User: The target is a phytanoyl-CoA dioxygenase family protein from Flavobacteriales.

Target sequence: MDKSQIESYNRKGFLVVEKMFTLEEVIKCKNEISYFYDNKNLPNVICEDKKIRSIFAPHMHSKIYSDLYKDPRLLNISLKLVKENLYLYQYKLNLKEPFLGKWWEWHQDYPYWYLDDGVSNPDMISAMIYLDDTKSFQGPLMVIPGSHTAGIAKFKVKDIVDENNLLNSLGSNLKFTVDNGIVKEYADQNGIEVLEFKAGSVIFFHPNLFHASIGNLSPYDRDTIIITYNSIKNLPISEKKRPDYICSTDYSILTESNELYSL

Starting minibinder: SKDEAKRQLLLFVRFFKFNKNGGVVGIDPEVLEKHLKRKRKRFIKLAKEFLDDDDIDEDLDDEEFNKFMKKVVKKMK

The predicted pose of the binder on its target:
């Protein structure tokens, strides 16, 4: 809403709203995760070394998560920053398990959406919700401010043995990562910010923002929800569509609401 | 349906305009070229069905493709 916040987002490629959700709301979201620990064999539950790394489309199994992506605190900011009518594109939980949770290499999200899904423009936004107080030793999100202005940066393409293996885009050894020299160039100019925030804080970020996180060797949880909205003018034109839980085909338009909500 | 084909064609036009206007930078040129060639083939195929016009060669160079795309945009109005 604030003009200075919009200008900051456009300049830095991200915006943080501290403690947007209450602890009670966060606990409700955390409690919903237990279903997936009992159902690891679901195709939308992505494991690495038998530990859950990501859960896609969790709203299909949870009213709490289904209400969450429609929450005006998330949606109204997202609509103002993108300035387009939006639909839900991708919805995931990223779980960085105590002691064993693995890293995410420096990457942008948009190259996957552009190359794999055929999303024509980066008229999109992601909202990451911290479900835990997240300190440096838990693997918080790291970003390079302003790196979203690079467009699709030069990236390393890894040899892929199985094109249908979702770990190519979701594992600790990502298919598309930002070239190390480019990461260094932007980091030297703009710095690296480690986003340590309390549970309930939300990070809104641009699809081309360089981001990464270290592994979680601590004994504490580091759970996040990531909700990605796409412009309704920006529907995917992929030759072969990824599963609906990765690249949604529900193009229902999400509209700005003046009603106050709570989970 | 004809409305569905029109929506898909407009998404392709938006895609090609983004790339032509320098919206994609830093990508490996070989990766981009392969990606664009696949999208061009799909656009031409869909547009031929939309226009009911089988006479159009699917192997168009850049200038021929741009002319074809402009023709398709006019026909969608």
């Amino acid at each position: 809403m604030d003009k200075s916040q919009i200008e900051s987002y456009n300049r830095k490629g991200f915006l943080v709203v501290e403690k947007m959700f209450t602890l009670e709301e966060v606990i409700k979201c955390k409690n919903e995760i237990s279903y997936f620990y009992d159902n690891k064999n679901l195709p939308n539950v992505i494991c690495e070394d038998k530990k859950i790394r990501s859960i896609f489309a969790p709203h299909m199994h949870s009213k709490i998560y289904s209400d969450l992506y429609k929450d005006p605190r998330l949606l109204n900011i997202s609509l103002k920053l993108v300035k387009e009518n939006l639909y839900l594109y991708q919805y995931k939980l990223n779980l960085k398990e105590p002691f064993l949770g693995k890293w995410w290499e420096w990457h942008q999200d948009y190259p996957y959406w552009y190359l794999d899904d055929g999303v024509s423009n980066p008229d999109m936004i992601s909202a990451m919700i911290y479900l835990d107080d997240t300190k440096s030793f838990q693997g918080p999100l790291m970003v390079i401010p302003g790196s979203h202005t690079a467009g699709i940066a030069k990236f390393k393409v890894k040899d892929i043995v199985d094109e249908n293996n979702l770990l190519n885009s979701l594992g600790s050894n990502l298919k598309f990562t930002v070239d190390n020299g480019i990461v260094k160039e932007y980091a030297d100019q703009n710095g690296i910010e480690v986003l340590e925030f309390k549970a309930g804080s939300v990070i809104f970020f641009h699809p081309n923002l360089f981001h990464a996180s270290i592994g979680n060797l601590s004994p504490y949880d580091r759970d996040t929800i990531i909700i990605t909205y796409n412009s309704i003018k920006n529907l995917p034109i992929s030759e072969k569509k990824r599963p609906d839980y990765i690249c949604s085909t529900d193009y229902s338009i999400l509209t700005e609401s003046n009603e106050l909500y709570s989970l | 349906s004809k409305d569905e084909a029109k929506r898909q064609l407009l998404l392709f036009v938006r895609f090609f305009k983004f790339n032509k206007n320098g919206g994609v930078v830093g990508i490996d040129p070989e990766v981009l070229e392969k990606h664009l060639k696949r999208k061009r083939k799909r656009f031409i195929k869909l547009a031929k069905e939309f226009l009911d016009d089988d006479d159009i060669d699917e192997d168009l160079d850049d200038e021929e493709f741009n002319k074809f795309m402009k023709k398709v945009v006019k026909k969608m109005k």

Advisor: All structures and binding changes here are a computational model's predictions, not measurements.

User: The first step edits the binder with Leu11→Ser and Val24→Thr. Leu11, in helix 1, rests on target Leu235 and Ile237, and loop residue Val24 on target Tyr114 and Ile152. What happens?

Advisor: The modelled interaction gets stronger, making this the incumbent, the design that later edits build on. Ser11 hydrogen-bonds with target Ser120 and the Leu235 backbone, while Thr24 keeps only Tyr114. A small hydroxyl probably suits that exposed backbone, though either edit could be responsible.

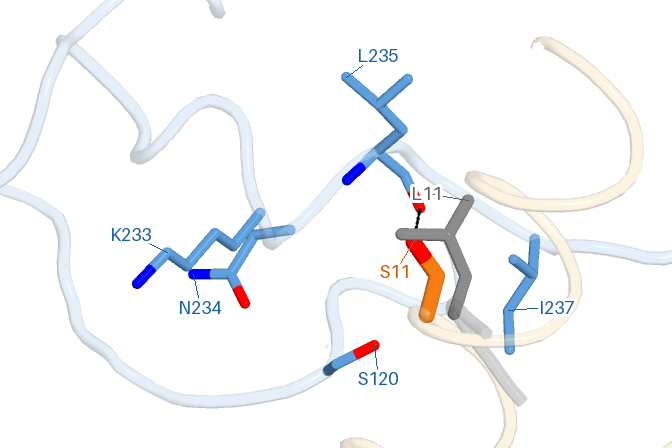
Leu11→Ser, with the old side chain gray, the new one orange, and target residues including Ser120 and Leu235 blue. Throughout, dashed lines are the polar contacts of just the one model drawn; the description keeps to bonds found in a majority of the models.

User: What about Arg14→Leu with Phe15→Ser? In helix 1, Arg14 lies against the target's like-charged Lys233, and Phe15 covers its Tyr114, Gly118, Ser120 and Ile237.

Advisor: The pair ranks far lower. No reliable pose emerges, so blaming the lost aromatic surface or the lost charge is only a guess.

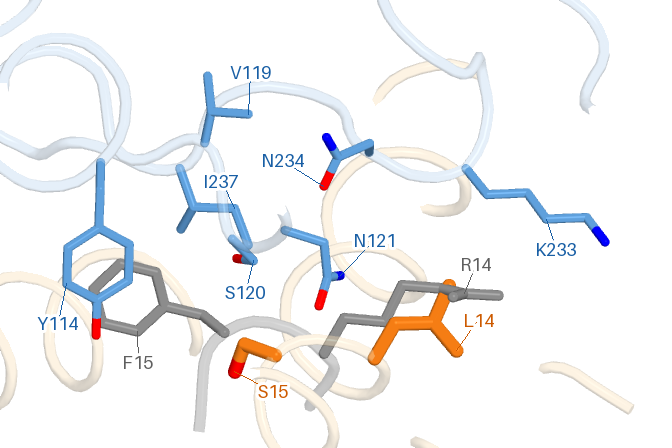
Arg14→Leu and Phe15→Ser, with target Tyr114, Ser120, Lys233 and Ile237.

User: And Leu32→Glu in helix 2, where leucine grazes target Tyr114?

Advisor: It scores far below the incumbent. Glu32 hydrogen-bonds to Tyr114, but binder Phe15 loses its backbone hydrogen bond with that residue, and Phe15 and Phe18 both lose some packing. The new charge may disturb this aromatic cluster.

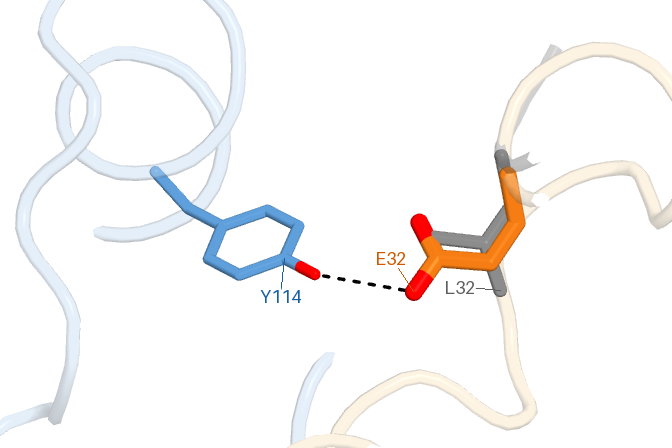
Leu32→Glu beside target Tyr114.

User: Next are Arg14→Tyr and Lys39→His. Arg14 meets target Lys233, while Lys39, in helix 2, touches target Ile237 and pairs with Glu239.

Advisor: The calculation disfavors them. Tyr14 only skims the target, and His39 keeps Ile237 but loses the salt bridge. Rings seem poor substitutes for these long, positive side chains.

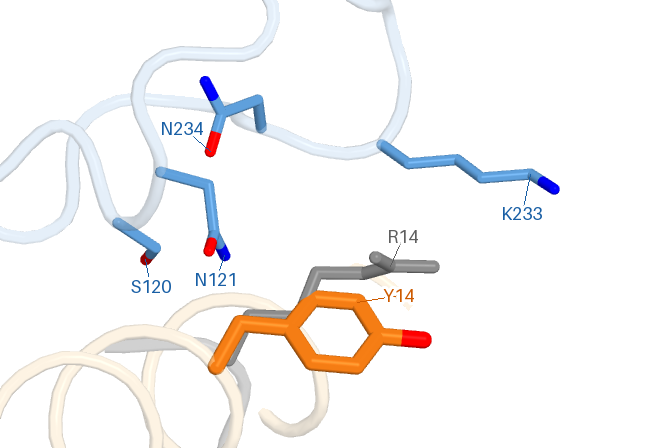
Arg14→Tyr near target Ser120, Asn121 and Lys233.

User: How does Phe12→Ala fare? This helix 1 ring leans on target Ile237.

Advisor: It ranks higher and is carried forward. Ala12 still reaches Ile237, and binder Glu4, Gln8 and Ser11 gain contacts with target Tyr251, Leu235 and Asn234, respectively, although some hydrogen bonds elsewhere disappear. Less bulk probably lets the helix settle closer.

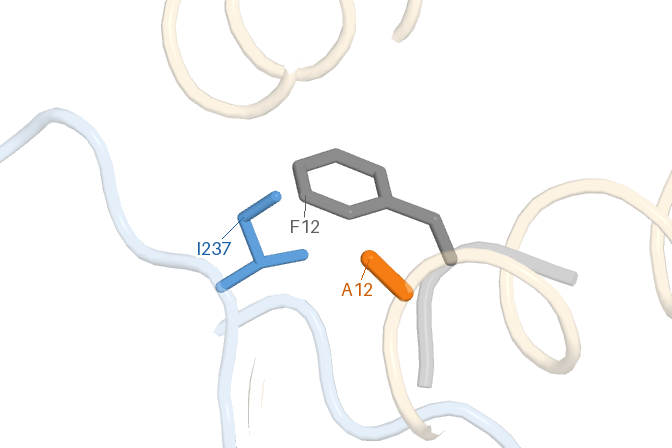
Phe12→Ala beside target Ile237.

User: What of Lys39→His with Arg42→Lys? Both lie along target Ile237 and Glu239. Lys39 makes the salt bridge and bonds to the target's Leu115 backbone, and Arg42 bonds to its Ser238 backbone.

Advisor: The modelled interaction gets much weaker. His39 touches Ile237 and Ser238, and Lys42 touches Glu239, but those polar links are gone. Packing alone apparently cannot replace them.

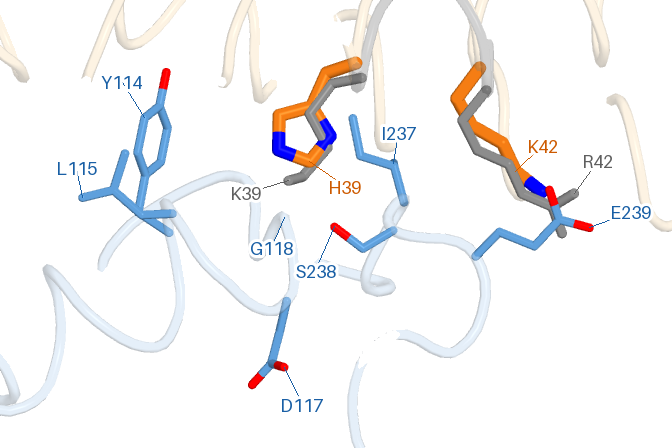
Lys39→His and Arg42→Lys, with target Leu115, Ile237, Ser238 and Glu239.

User: And Ser11→Leu with Phe68→Leu? Ser11 hydrogen-bonds to target Ser120, Lys233 and Leu235. Phe68, in helix 3, has no lasting target contact.

Advisor: This step ranks far lower. Leu11 lies against target Leu235 and Ile237 without those bonds, and the start of helix 1 loses contacts. That points to position 11, although Leu68, still off the interface, might affect the fold.

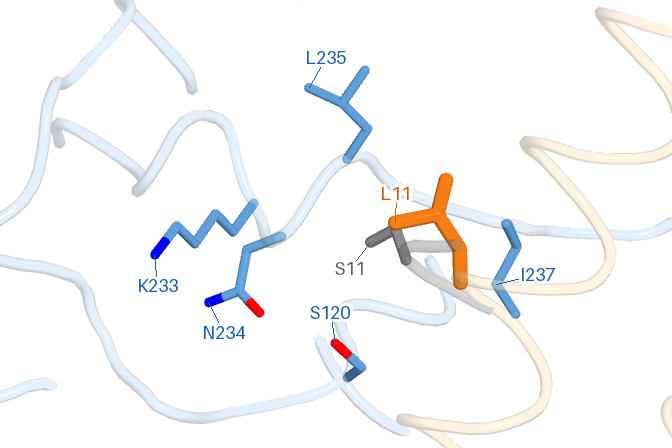
Ser11→Leu among target Ser120, Lys233, Leu235 and Ile237.

User: What about Arg14→Leu with Phe43→Trp? Arg14 now forms a salt bridge with target Asp123 and hydrogen bonds with Asn121, Lys233 and Asn234. Phe43, in helix 2, brushes target Ile237.

Advisor: The calculation strongly disfavors the pair. Trp43 settles against Ile237, but Leu14 hardly reaches the target. Losing arginine's polar network likely outweighs the added packing.

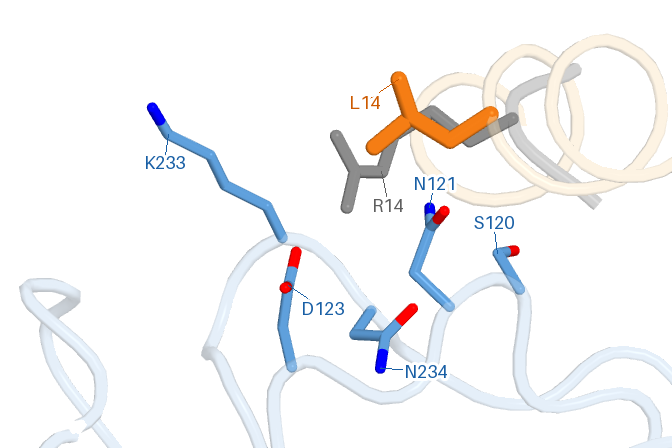
Arg14→Leu near target Asn121, Asp123, Lys233 and Asn234.

User: Next come Glu4→Met and Asn19→His in helix 1. Glu4 rests on target Tyr251, and Asn19 grazes target Tyr114.

Advisor: The result scores above the incumbent and replaces it. Both new residues keep the same partners, so the contacts do not explain the gain. Methionine may suit an aromatic neighbour better than a carboxylate does, but neither edit is tested alone.

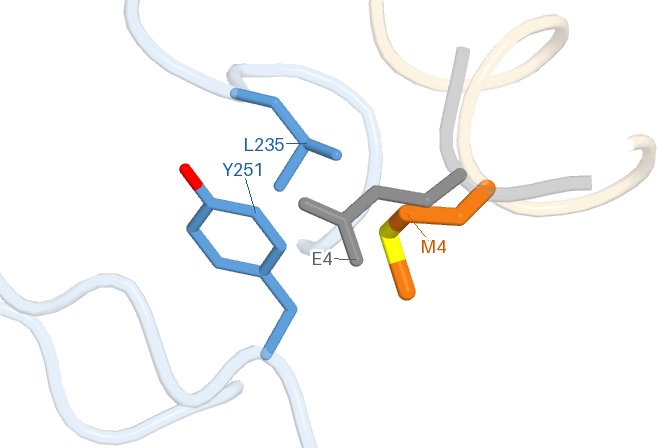
Glu4→Met with target Leu235 and Tyr251.

User: And Phe15→His, where the ring spans target Tyr114, Gly118, Ser120 and Ile237?

Advisor: The modelled interaction weakens. His15 hydrogen-bonds to target Tyr114 and the Gly118 and Val119 backbones, but leaves Ile237. The bonds may not repay the cost of burying a more polar ring.

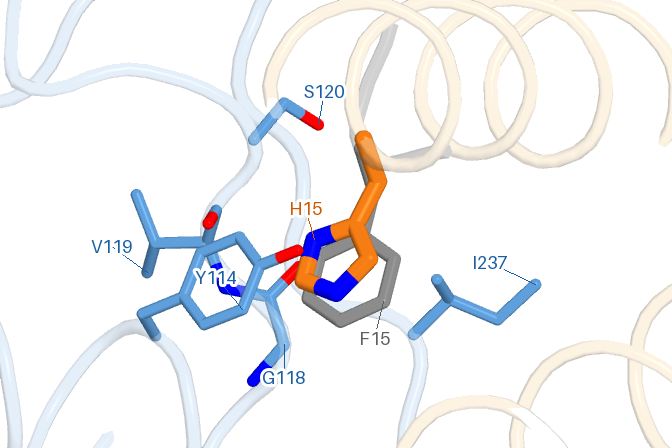
Phe15→His among target Tyr114, Gly118, Val119 and Ile237.

User: What does Asp59→Glu do, at a loop position with no persistent target contact?

Advisor: The ranking is essentially unchanged, and the incumbent stays. Glu59 is also off the interface and keeps the charge, which likely explains it.

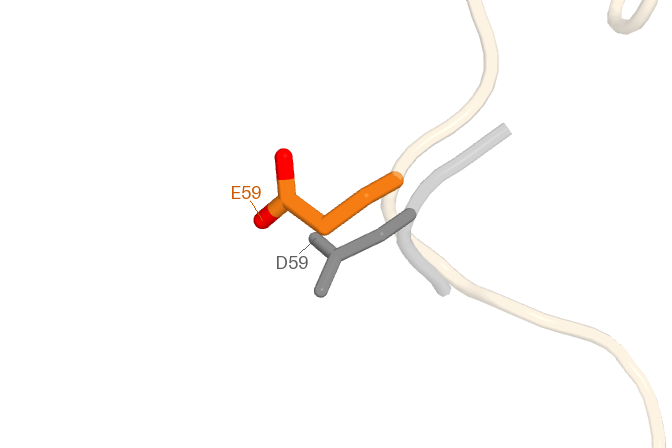
Asp59→Glu, with no target residue close enough to draw.

User: How about Phe18→Trp with Leu46→Thr? Phe18, in helix 1, nestles among target Tyr110, Tyr114, Pro122 and Ile152. Leu46, in helix 2, just reaches target Ile237.

Advisor: They score far below the incumbent, and the binder cannot be placed with confidence. Tryptophan may overfill the site, or threonine may unsettle its helix, but both ideas are speculative.

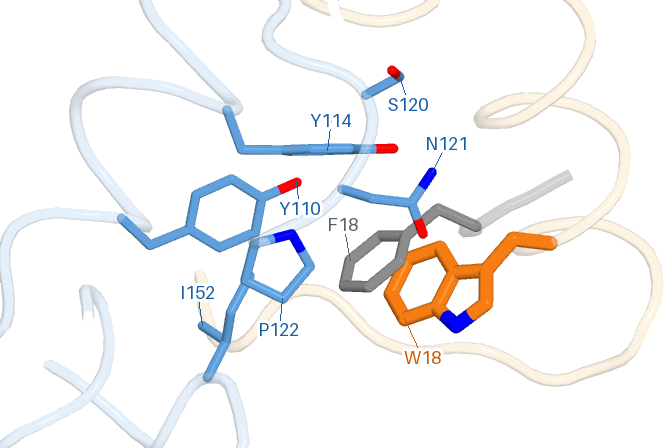
Phe18→Trp laid onto the earlier design's pose, with target Tyr110, Tyr114, Pro122 and Ile152.

User: And Gly26→Ile with Arg42→Leu? Loop residue Gly26 skims target Ile152 through Phe155, while Arg42 lies along target Ile237, Ser238 and Glu239.

Advisor: The modelled interaction is much weaker. Ile26 makes backbone-to-backbone bonds with target Ile152 and Lys154, but Leu42 loses Glu239, and binder Ala12, Arg14 and Phe15 shed contacts. A reshaped loop or the missing positive charge could be the cause.

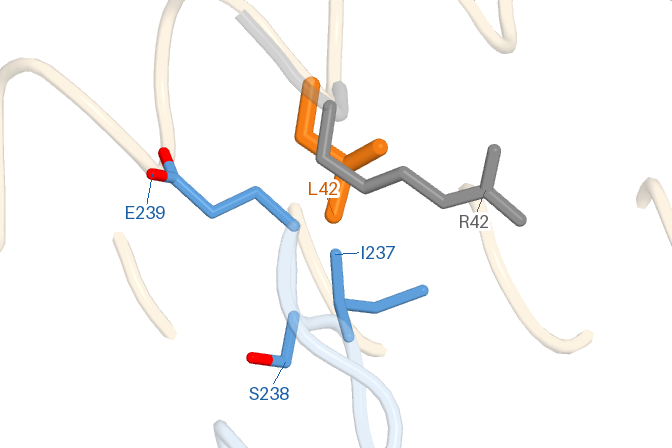
Arg42→Leu beside target Ile237, Ser238 and Glu239.

User: What about Ser11→Val with Phe18→Ser? Ser11 bonds to target Ser120, Lys233 and Leu235, and Phe18 sits by target Tyr110, Tyr114, Pro122 and Ile152.

Advisor: This pair is heavily disfavored by the calculation. The pose shifts, Val11 makes contact without hydrogen bonds, and Ser18 finds no stable partner. The missing hydroxyl and ring may both contribute.

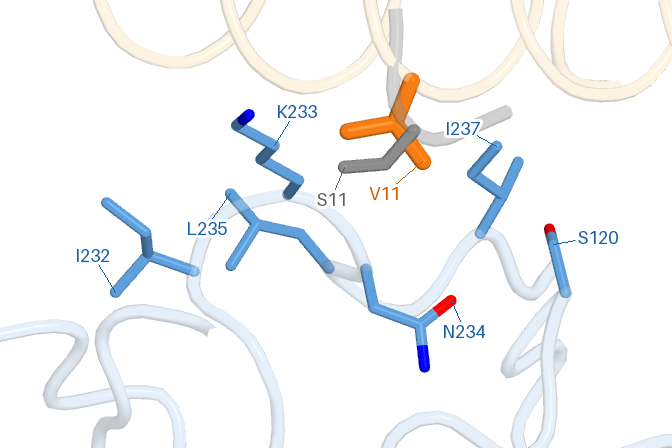
Ser11→Val near target Ser120, Asn234, Leu235 and Ile237.

User: And Phe18→Tyr with Leu36→Ile? Phe18 occupies that same site, and Leu36, in helix 2, lightly touches target Tyr114.

Advisor: The design ranks lower. Tyr18 keeps target Tyr110, Tyr114 and Pro122 but loses Ile152, while Ile36 still grazes Tyr114. The hydroxyl may fit this largely nonpolar site poorly, though Ile36 could share the blame.

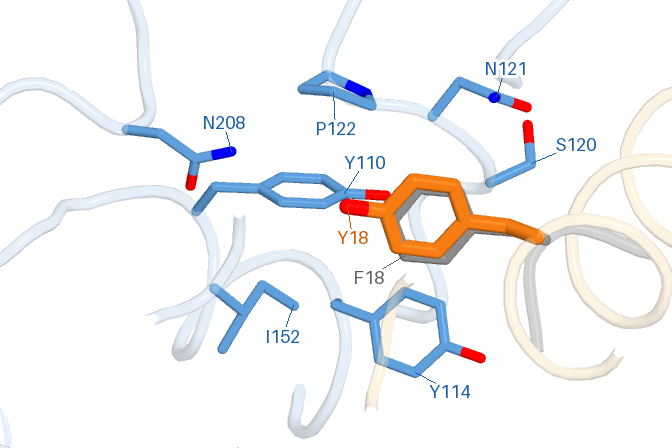
Phe18→Tyr among target Tyr110, Tyr114, Pro122 and Ile152.

User: Which design ranks highest overall?

Advisor: The one carrying Glu4→Met, Leu11→Ser, Phe12→Ala, Asn19→His and Val24→Thr. It scores far above the start, with a confidently predicted interface.

Final sequence: SKDMAKRQLLSAVRFFKFHKNGGTVGIDPEVLEKHLKRKRKRFIKLAKEFLDDDDIDEDLDDEEFNKFMKKVVKKMK

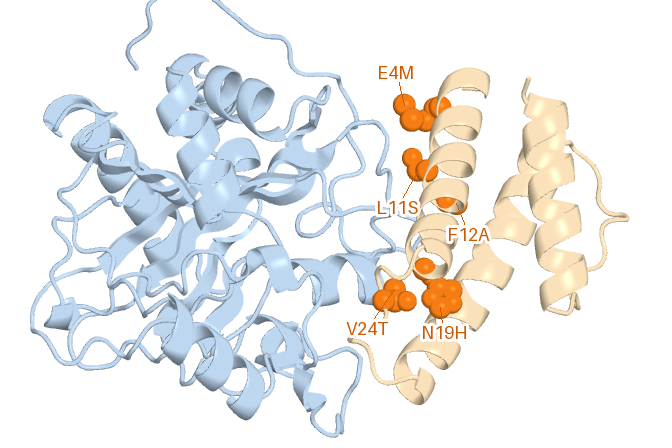
The final complex, with the target pale blue, the binder pale orange and side chains differing from the start as orange spheres.

User: What does this target want from a binder?

Advisor: On helix 1, the predictions favor small residues facing the target loop from Lys233 to Ile237: serine at 11 for backbone hydrogen bonds, and alanine at 12. They favor arginine at 14, reaching target Asp123, and phenylalanines at 15 and 18 around target Tyr114. Methionine at 4 may help beside target Tyr251. On helix 2, they favor keeping the long, positive Lys39 and Arg42 near target Glu239.

Designs rank lower with nonpolar residues at 11, bulk at 12, a polar ring at 15, glutamate at 32, or the tested replacements at 14, 18, 39 and 42. Only the preferences at 12, 15 and 32 rest on single edits, so the others are less certain.